# Mutating a minibinder against a GntR family regulator

The target is a DNA-binding GntR family transcriptional regulator from Actinomycetes.

Target sequence: MSVDSDGPEPIYRQIAAVITGRIADGTYAPNRLVPSEAAVCEEFGVSRRTARSAYQVLAEQGLVVTAPGKGTYVAPRQGSSKGKEH

Starting binder: SNEEEEEENEEEEEAISRRALQRIIVRFTIYLLDRGADGAIEVIRIFTRLMRGEDDDEAFEELERVIEGFDEELKREILSVFNEILEYKERQ

The two are predicted to dock like this:
């Protein structure tokens, strides 16, 4: 866990960045669930509002998608391979 | 002795440097995502793997491929952070 409550960046953006790194390195695989908001609260010691705001950032960035009734998933994503198919 | 005090100060400085580097990477992740650059996730993956001890030369080769099409200012910023990670690793 690497959030800095004394730094200039809002905590929820820092949490979003940490989760981004986990998605990027495969800790949370494409099409799999990310931790619940409650799990984020426990891990980072933050409010539900802060955890929700972090996930809003991830959704705005296209890194997660919410499936109604099922939760929030890592978005389907291919690597940056430059293979062009047309 | 003076030598023992110098060794303890160096260990403290290294721990401070590690934490500071981790904070730099979190802030740079935010920055990359805000710019919306294609390949930003790949850059973040490379940094994370390098911090975990992945091979430096392989990481650099992969980074060069990922950022090939980025604008020059962004490339310089990415490479600056990459070099900070390498410098940190050399001090361990």
């Amino acid at each position: 866990m690497s959030v800095d409550s004394d730094g200039p960046e809002p905590i929820y953006r820092q949490i979003a960045a940490v989760i981004t790194g986990r998605i990027a390195d495969g800790t949370y695989a494409p099409n799999r669930l990310v931790p619940s908001e409650a799990a984020v609260c426990e891990e980072f010691g933050v409010s539900r509002r802060t955890a929700r705001s972090a996930y809003q950032v991830l959704a705005e960035q296209g890194l997660v998608v919410t499936a109604p009734g099922k939760g929030t998933y890592v978005a389907p994503r291919q690597g940056s391979s430059k293979g062009k198919e047309h | 002795s003076n030598e023992e005090e110098e060794e303890e100060n160096e260990e403290e400085e290294e721990a401070i440097s590690r934490r500071a580097l981790q904070r730099i990477i979190v802030r740079f992740t935010i920055y990359l995502l805000d710019r919306g650059a294609d390949g930003a996730i790949e850059v973040i993956r490379i940094f994370t793997r390098l911090m975990r001890g992945e091979d430096d030369d392989e990481a650099f080769e992969e980074l060069e491929r990922v950022i090939e099409g980025f604008d020059e200012e962004l490339k310089r910023e990415i490479l600056s952070v990459f070099n900070e990670i390498l410098e940190y690793k050399e001090r361990q």

Every structure and outcome here is a computed prediction, and none comes from a binding measurement.

## Gln22Thr

Binder Gln22, in helix 1, only grazes target Ser2. Does swapping it for threonine matter?

Prediction: The modelled interaction gets weaker, and the starting binder remains the parent sequence. No reliable pose emerges. So faint a contact hardly explains this, though β-branched threonine may suit the helix less well.

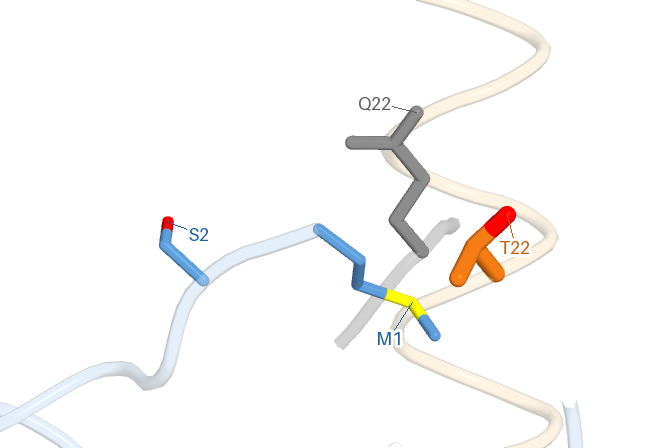
Gln22Thr beside target Met1 and Ser2, with the old side chain gray, the new one orange and target residues blue. These views use one predicted model apiece and draw its polar contacts as dashes; the description keeps to bonds found in a majority of the models.

## Thr48Lys

Binder Thr48, in helix 2, rests against target Asp25. What does a long, positive side chain do here?

Prediction: The modelled interaction gets stronger, and Thr48Lys enters the parent sequence. Lys48 packs against target Gly21 and Asp25 and forms a salt bridge with the aspartate, the likely source of the gain. Binder Leu33 also trades its contact with target Thr20 for a backbone hydrogen bond to target Gln61.

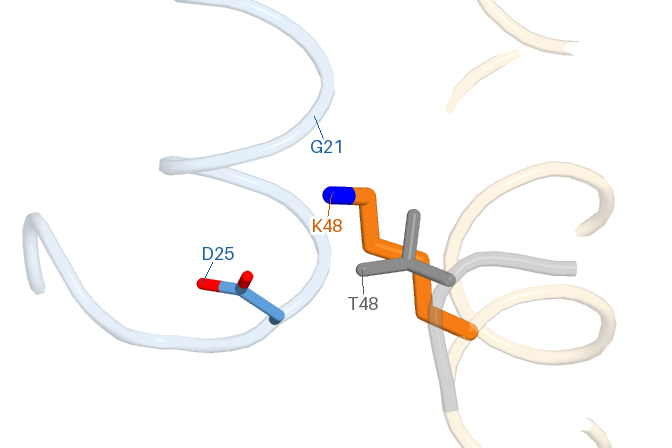
Thr48Lys with target Gly21 and Asp25.

## Ile44Val

Binder Ile44, in helix 2, leans on target Ala24. What happens with one carbon fewer?

Prediction: The modelled interaction is about the same, so the parent keeps isoleucine. Valine still reaches Ala24, suggesting that the extra carbon contributes little.

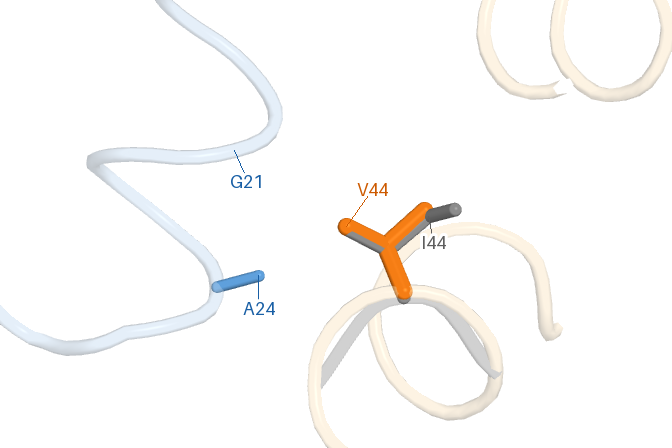
Ile44Val with target Gly21 and Ala24.

## Arg23Lys/Lys48Val

Binder Arg23, in helix 1, lies against target Asp4, while binder Lys48 pairs with target Asp25. How do lysine and valine fare in their places?

Prediction: This mutant's modelled interaction is much weaker, with no dependable pose. Valine cannot form the Asp25 salt bridge, but either mutation could be responsible.

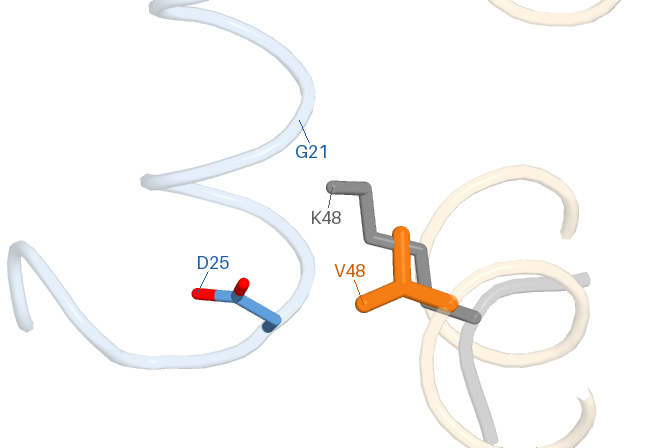
Lys48Val with target Gly21 and Asp25.

## Ile41Gln/Lys48Tyr

Binder Ile41, in helix 2, packs against target Thr20, Ala24 and Leu63. What follows if it turns polar while tyrosine replaces Lys48, the partner of target Asp25?

Prediction: The modelled interaction gets far weaker, and the binder's placement becomes uncertain. Glutamine probably suits the largely nonpolar patch poorly, and tyrosine lacks the positive charge. Their effects cannot be separated.

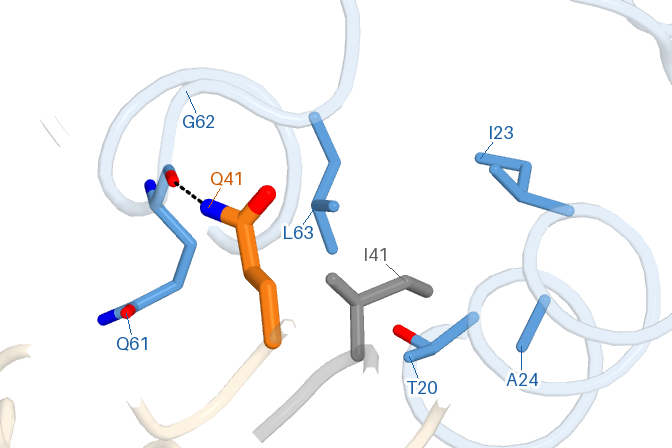
Ile41Gln with target Thr20, Ile23, Ala24 and Leu63.

## Arg23His

Binder Arg23 touches target Asp4. What does a shorter, mostly neutral histidine change?

Prediction: The modelled interaction holds roughly steady, and arginine stays. His23 packs along target Ser2, Val3 and Asp4 and hydrogen-bonds to the Ser2 backbone, which may make up for the lost charge.

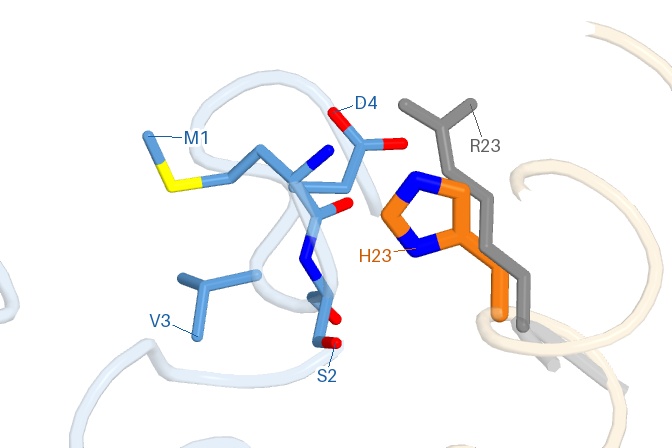
Arg23His with target Met1, Ser2, Val3 and Asp4.

## Asp34Trp

Binder Asp34, in helix 1, forms a salt bridge with target Arg13. How does a large aromatic ring compare?

Prediction: Tryptophan makes the modelled interaction much weaker and leaves no convincing pose. Losing the charge pair is a likely cause, and the added bulk may contribute.

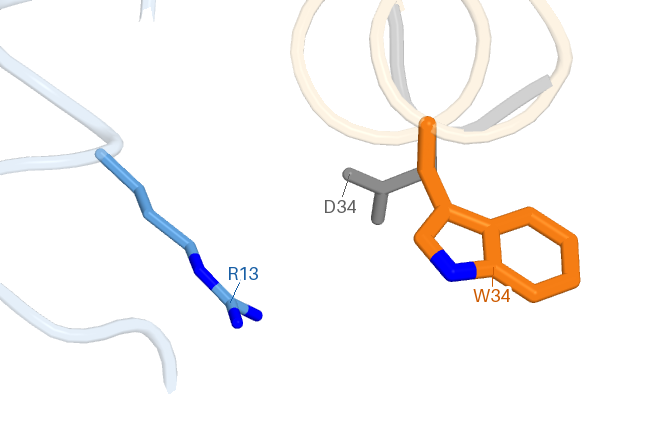
Asp34Trp with target Arg13.

## Val26Ser/Glu58Asn

Binder Val26, in helix 1, packs against target Gln14, whereas binder Glu58, in helix 3, has no lasting target contact. What do serine and asparagine bring?

Prediction: The modelled interaction weakens sharply, and the complex has no well-defined arrangement. Serine may be too small to fill valine's space, though an effect of Asn58 on the binder's fold is also possible.

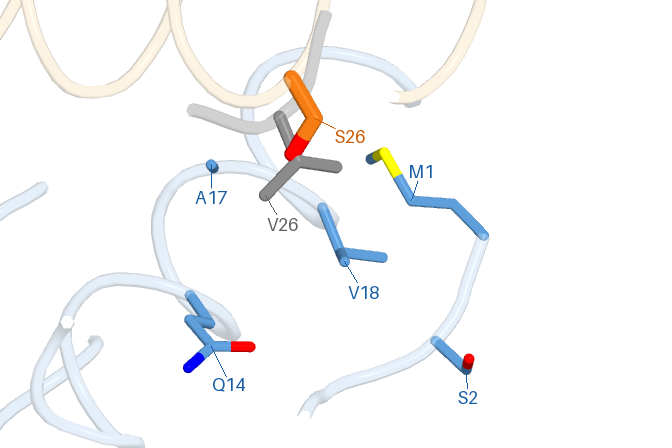
Val26Ser with target Ser2, Gln14, Ala17 and Val18.

## Lys48Arg

Binder Lys48 meets target Gly21 and Asp25. Does it matter which side chain carries the positive charge?

Prediction: The modelled interaction is essentially unchanged, and lysine stays. Arg48 keeps the packing and salt bridge and adds a hydrogen bond to the Gly21 backbone. Binder Leu33 regains target Thr20 but loses its bond to target Gln61. Either long cation appears to serve.

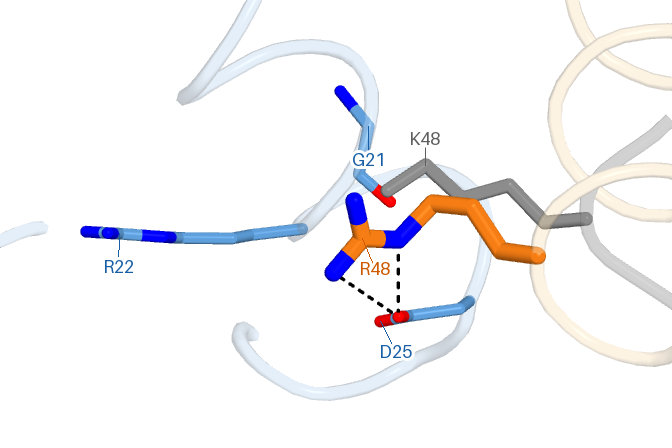
Lys48Arg with target Gly21, Arg22 and Asp25.

## Ile30Arg/Ile41Val

Binder Ile30, in helix 1, sits against target Glu9, Arg13 and Gln14, and binder Ile41 against target Thr20, Ala24 and Leu63. What if the first gains a charge and the second shrinks?

Prediction: A much weaker modelled interaction results, without a trustworthy pose. Arg30 could pair with Glu9 but might be repelled by Arg13, and Val41 may pack less fully. Neither is tested alone.

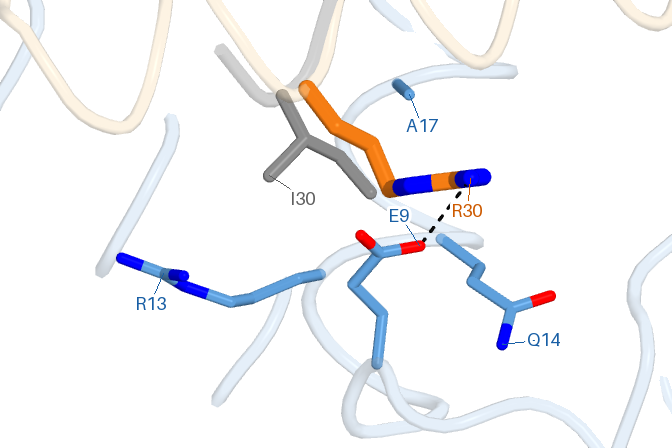
Ile30Arg with target Glu9, Arg13, Gln14 and Ala17.

## Glu3Met/Ala40Ile

Neither binder Glu3, in a loop, nor binder Ala40, in helix 2, holds a steady target contact. What comes of placing methionine and isoleucine there?

Prediction: The modelled interaction gets stronger, and both mutations join the parent sequence. Met3 still has no steady partner, Ile40 just brushes target Thr20, and binder Leu33 gains packing against target Ala16. Isoleucine may help settle the helices, but these small changes do not clearly explain the gain.

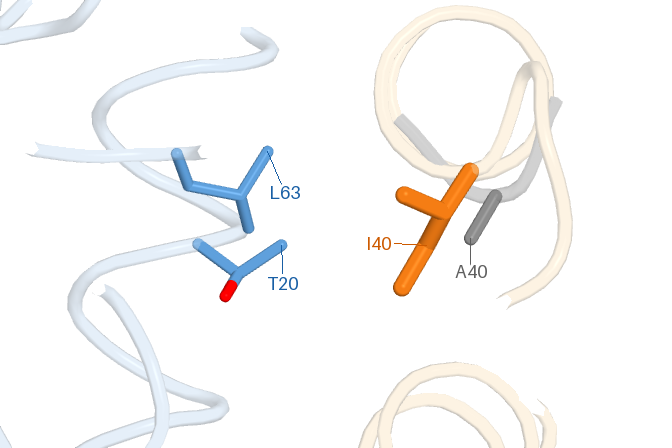
Ala40Ile with target Thr20 and Leu63.

## Thr29Val/Ile30Asp

In helix 1, binder Thr29 contacts target Ala17 and Thr20, and binder Ile30 contacts target Glu9, Arg13 and Gln14. What happens when one loses its hydroxyl and the other becomes acidic?

Prediction: The modelled interaction becomes far weaker, and no pose can be assigned with confidence. Valine nearly preserves threonine's shape, so suspicion falls on Asp30, which offers less nonpolar surface and brings negative charge near Glu9. That remains an inference.

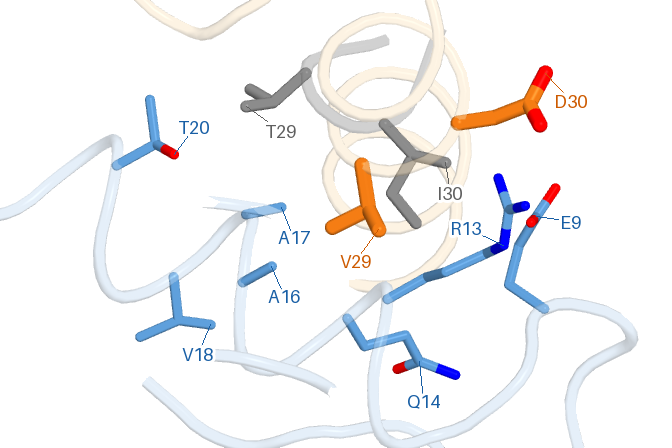
Thr29Val/Ile30Asp laid onto the parent's pose, with target Glu9, Arg13, Gln14, Ala17 and Thr20.

## Gln22Glu/Val26Thr

Binder Gln22 now has no steady partner, and binder Val26 lies against target Gln14. What do two more polar side chains of similar shape do?

Prediction: Together they make the modelled interaction stronger, and both are carried forward. Thr26 hydrogen-bonds to the backbone of target Ser2 in place of the Gln14 contact, while binder Glu22, Ile25 and Thr29 pack against target Met1. The pair seems to secure the target's N-terminus. Unlike serine, threonine supplies a hydroxyl while keeping valine's branching, although neither mutation earns the credit alone.

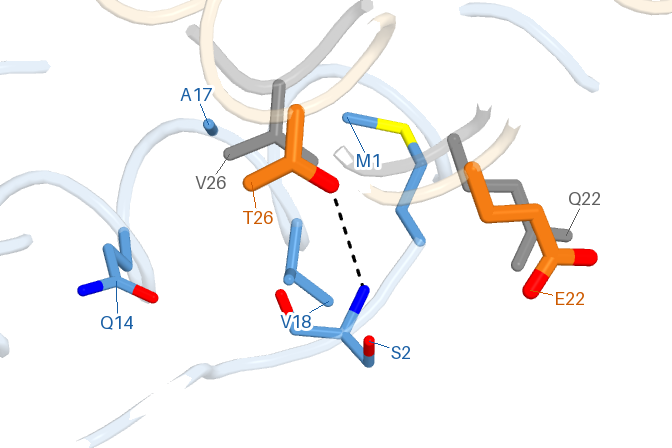
Gln22Glu/Val26Thr with target Met1, Ser2 and Gln14.

## Leu33Phe/Asp34Pro

Binder Leu33, in helix 1, touches target Ala16 and Gln61, bonding to the latter through the backbone. Binder Asp34 pairs with target Arg13. How do phenylalanine and proline compare?

Prediction: The modelled interaction gets much weaker. Phe33 keeps leucine's contacts and adds target Ala17 and Val57, but Pro34 has no steady partner. As with Asp34Trp, the missing salt bridge may matter, and proline could also distort the helix.

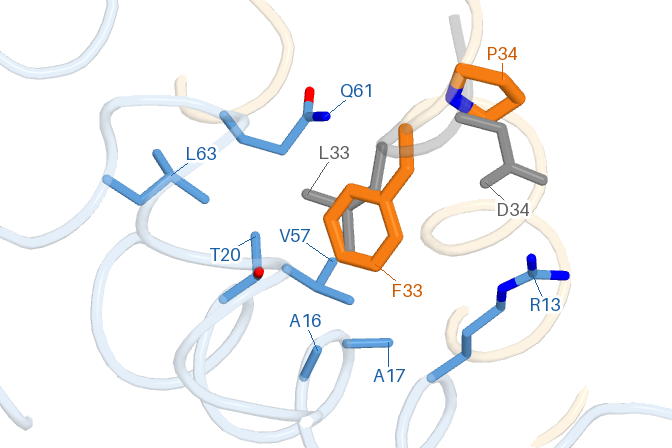
Leu33Phe/Asp34Pro with target Arg13, Ala16, Ala17, Val57 and Gln61.

## Arg23Lys/Gly36Asn

Binder Arg23 now forms a salt bridge with target Asp4, and binder Gly36, in a loop, skims target Gln61. What is the effect of lysine and asparagine?

Prediction: This pair leaves the modelled interaction far weaker. Asn36 packs against Gln61 and hydrogen-bonds to it, but Lys23 holds no steady contact. Binder Ile25 loses target Met1, and binder Thr26 its bond to target Ser2. Loosening the target's N-terminus may outweigh the new bond, or the loop may need glycine's flexibility.

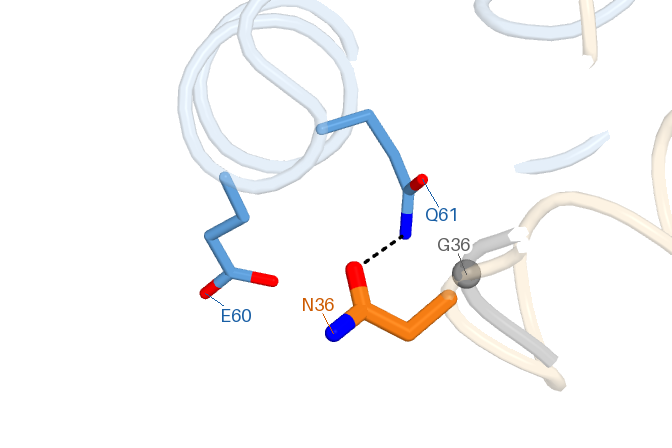
Gly36Asn with target Glu60 and Gln61.

## Ile25Met/Ile30Trp

In helix 1, binder Ile25 rests on target Met1, and binder Ile30 on target Glu9, Arg13 and Gln14. What do a flexible methionine and a larger tryptophan do?

Prediction: The modelled interaction is much weaker. Trp30 touches target Arg13 and Val57, and binder Leu33 reaches target Leu58. However, binder Met25 and Thr29 no longer hold Met1, and binder Asp34 loses its salt bridge to Arg13. The bulky ring may shift the helix, though methionine could share the blame.

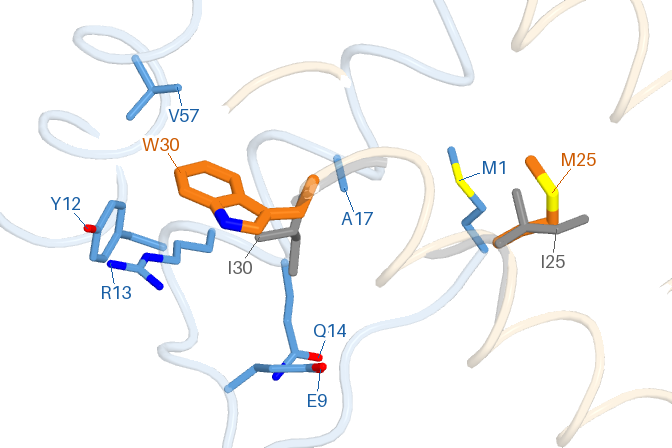
Ile25Met/Ile30Trp with target Met1, Glu9, Arg13, Gln14 and Val57.

## The resulting design

The best design carries Glu3Met/Gln22Glu/Val26Thr/Ala40Ile/Thr48Lys. Its modelled interaction is far stronger than the starting binder's, and its interface is predicted with confidence.

Final binder: SNMEEEEENEEEEEAISRRALERIITRFTIYLLDRGADGIIEVIRIFKRLMRGEDDDEAFEELERVIEGFDEELKREILSVFNEILEYKERQ

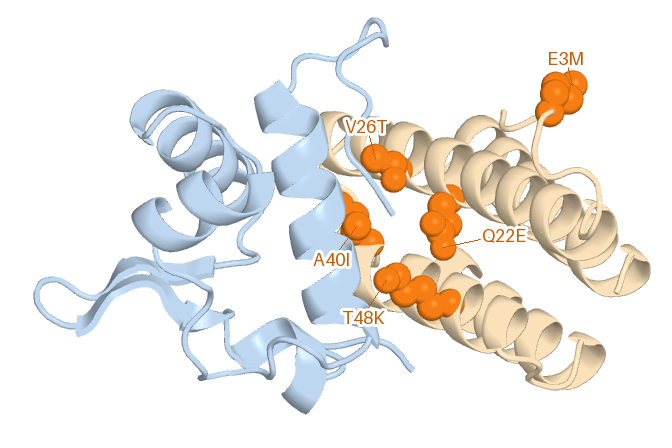
The final complex, with the target pale blue, the binder pale orange and the mutated side chains as orange spheres.

## What this target wants from a binder

The predictions favor two opposite charges on the binder: a long cation at 48 for target Asp25, and aspartate at 34 for target Arg13. Between them, they favor compact packing, with binder Thr29 on target Ala17 and Thr20, Ile30 against Glu9, Arg13 and Gln14, and Leu33 on Ala16 and Gln61. Binder Ile41 covers target Ala24 and Leu63, with isoleucine or valine at 44 alongside.

They also favor holding the target's N-terminus, with binder Glu22 and Ile25 on Met1, Thr26 bonded to the Ser2 backbone, and arginine at 23 near Asp4, where histidine is tolerated in an earlier parent.

The mutations to avoid are threonine at 22 and tryptophan at 34 and, on evidence from double mutants only, charge or great bulk at 30, proline at 34, lysine at 23, serine at 26, replacements of Ile41, and valine or tyrosine at 48. New contacts seem not to help the predicted binding when established ones are lost.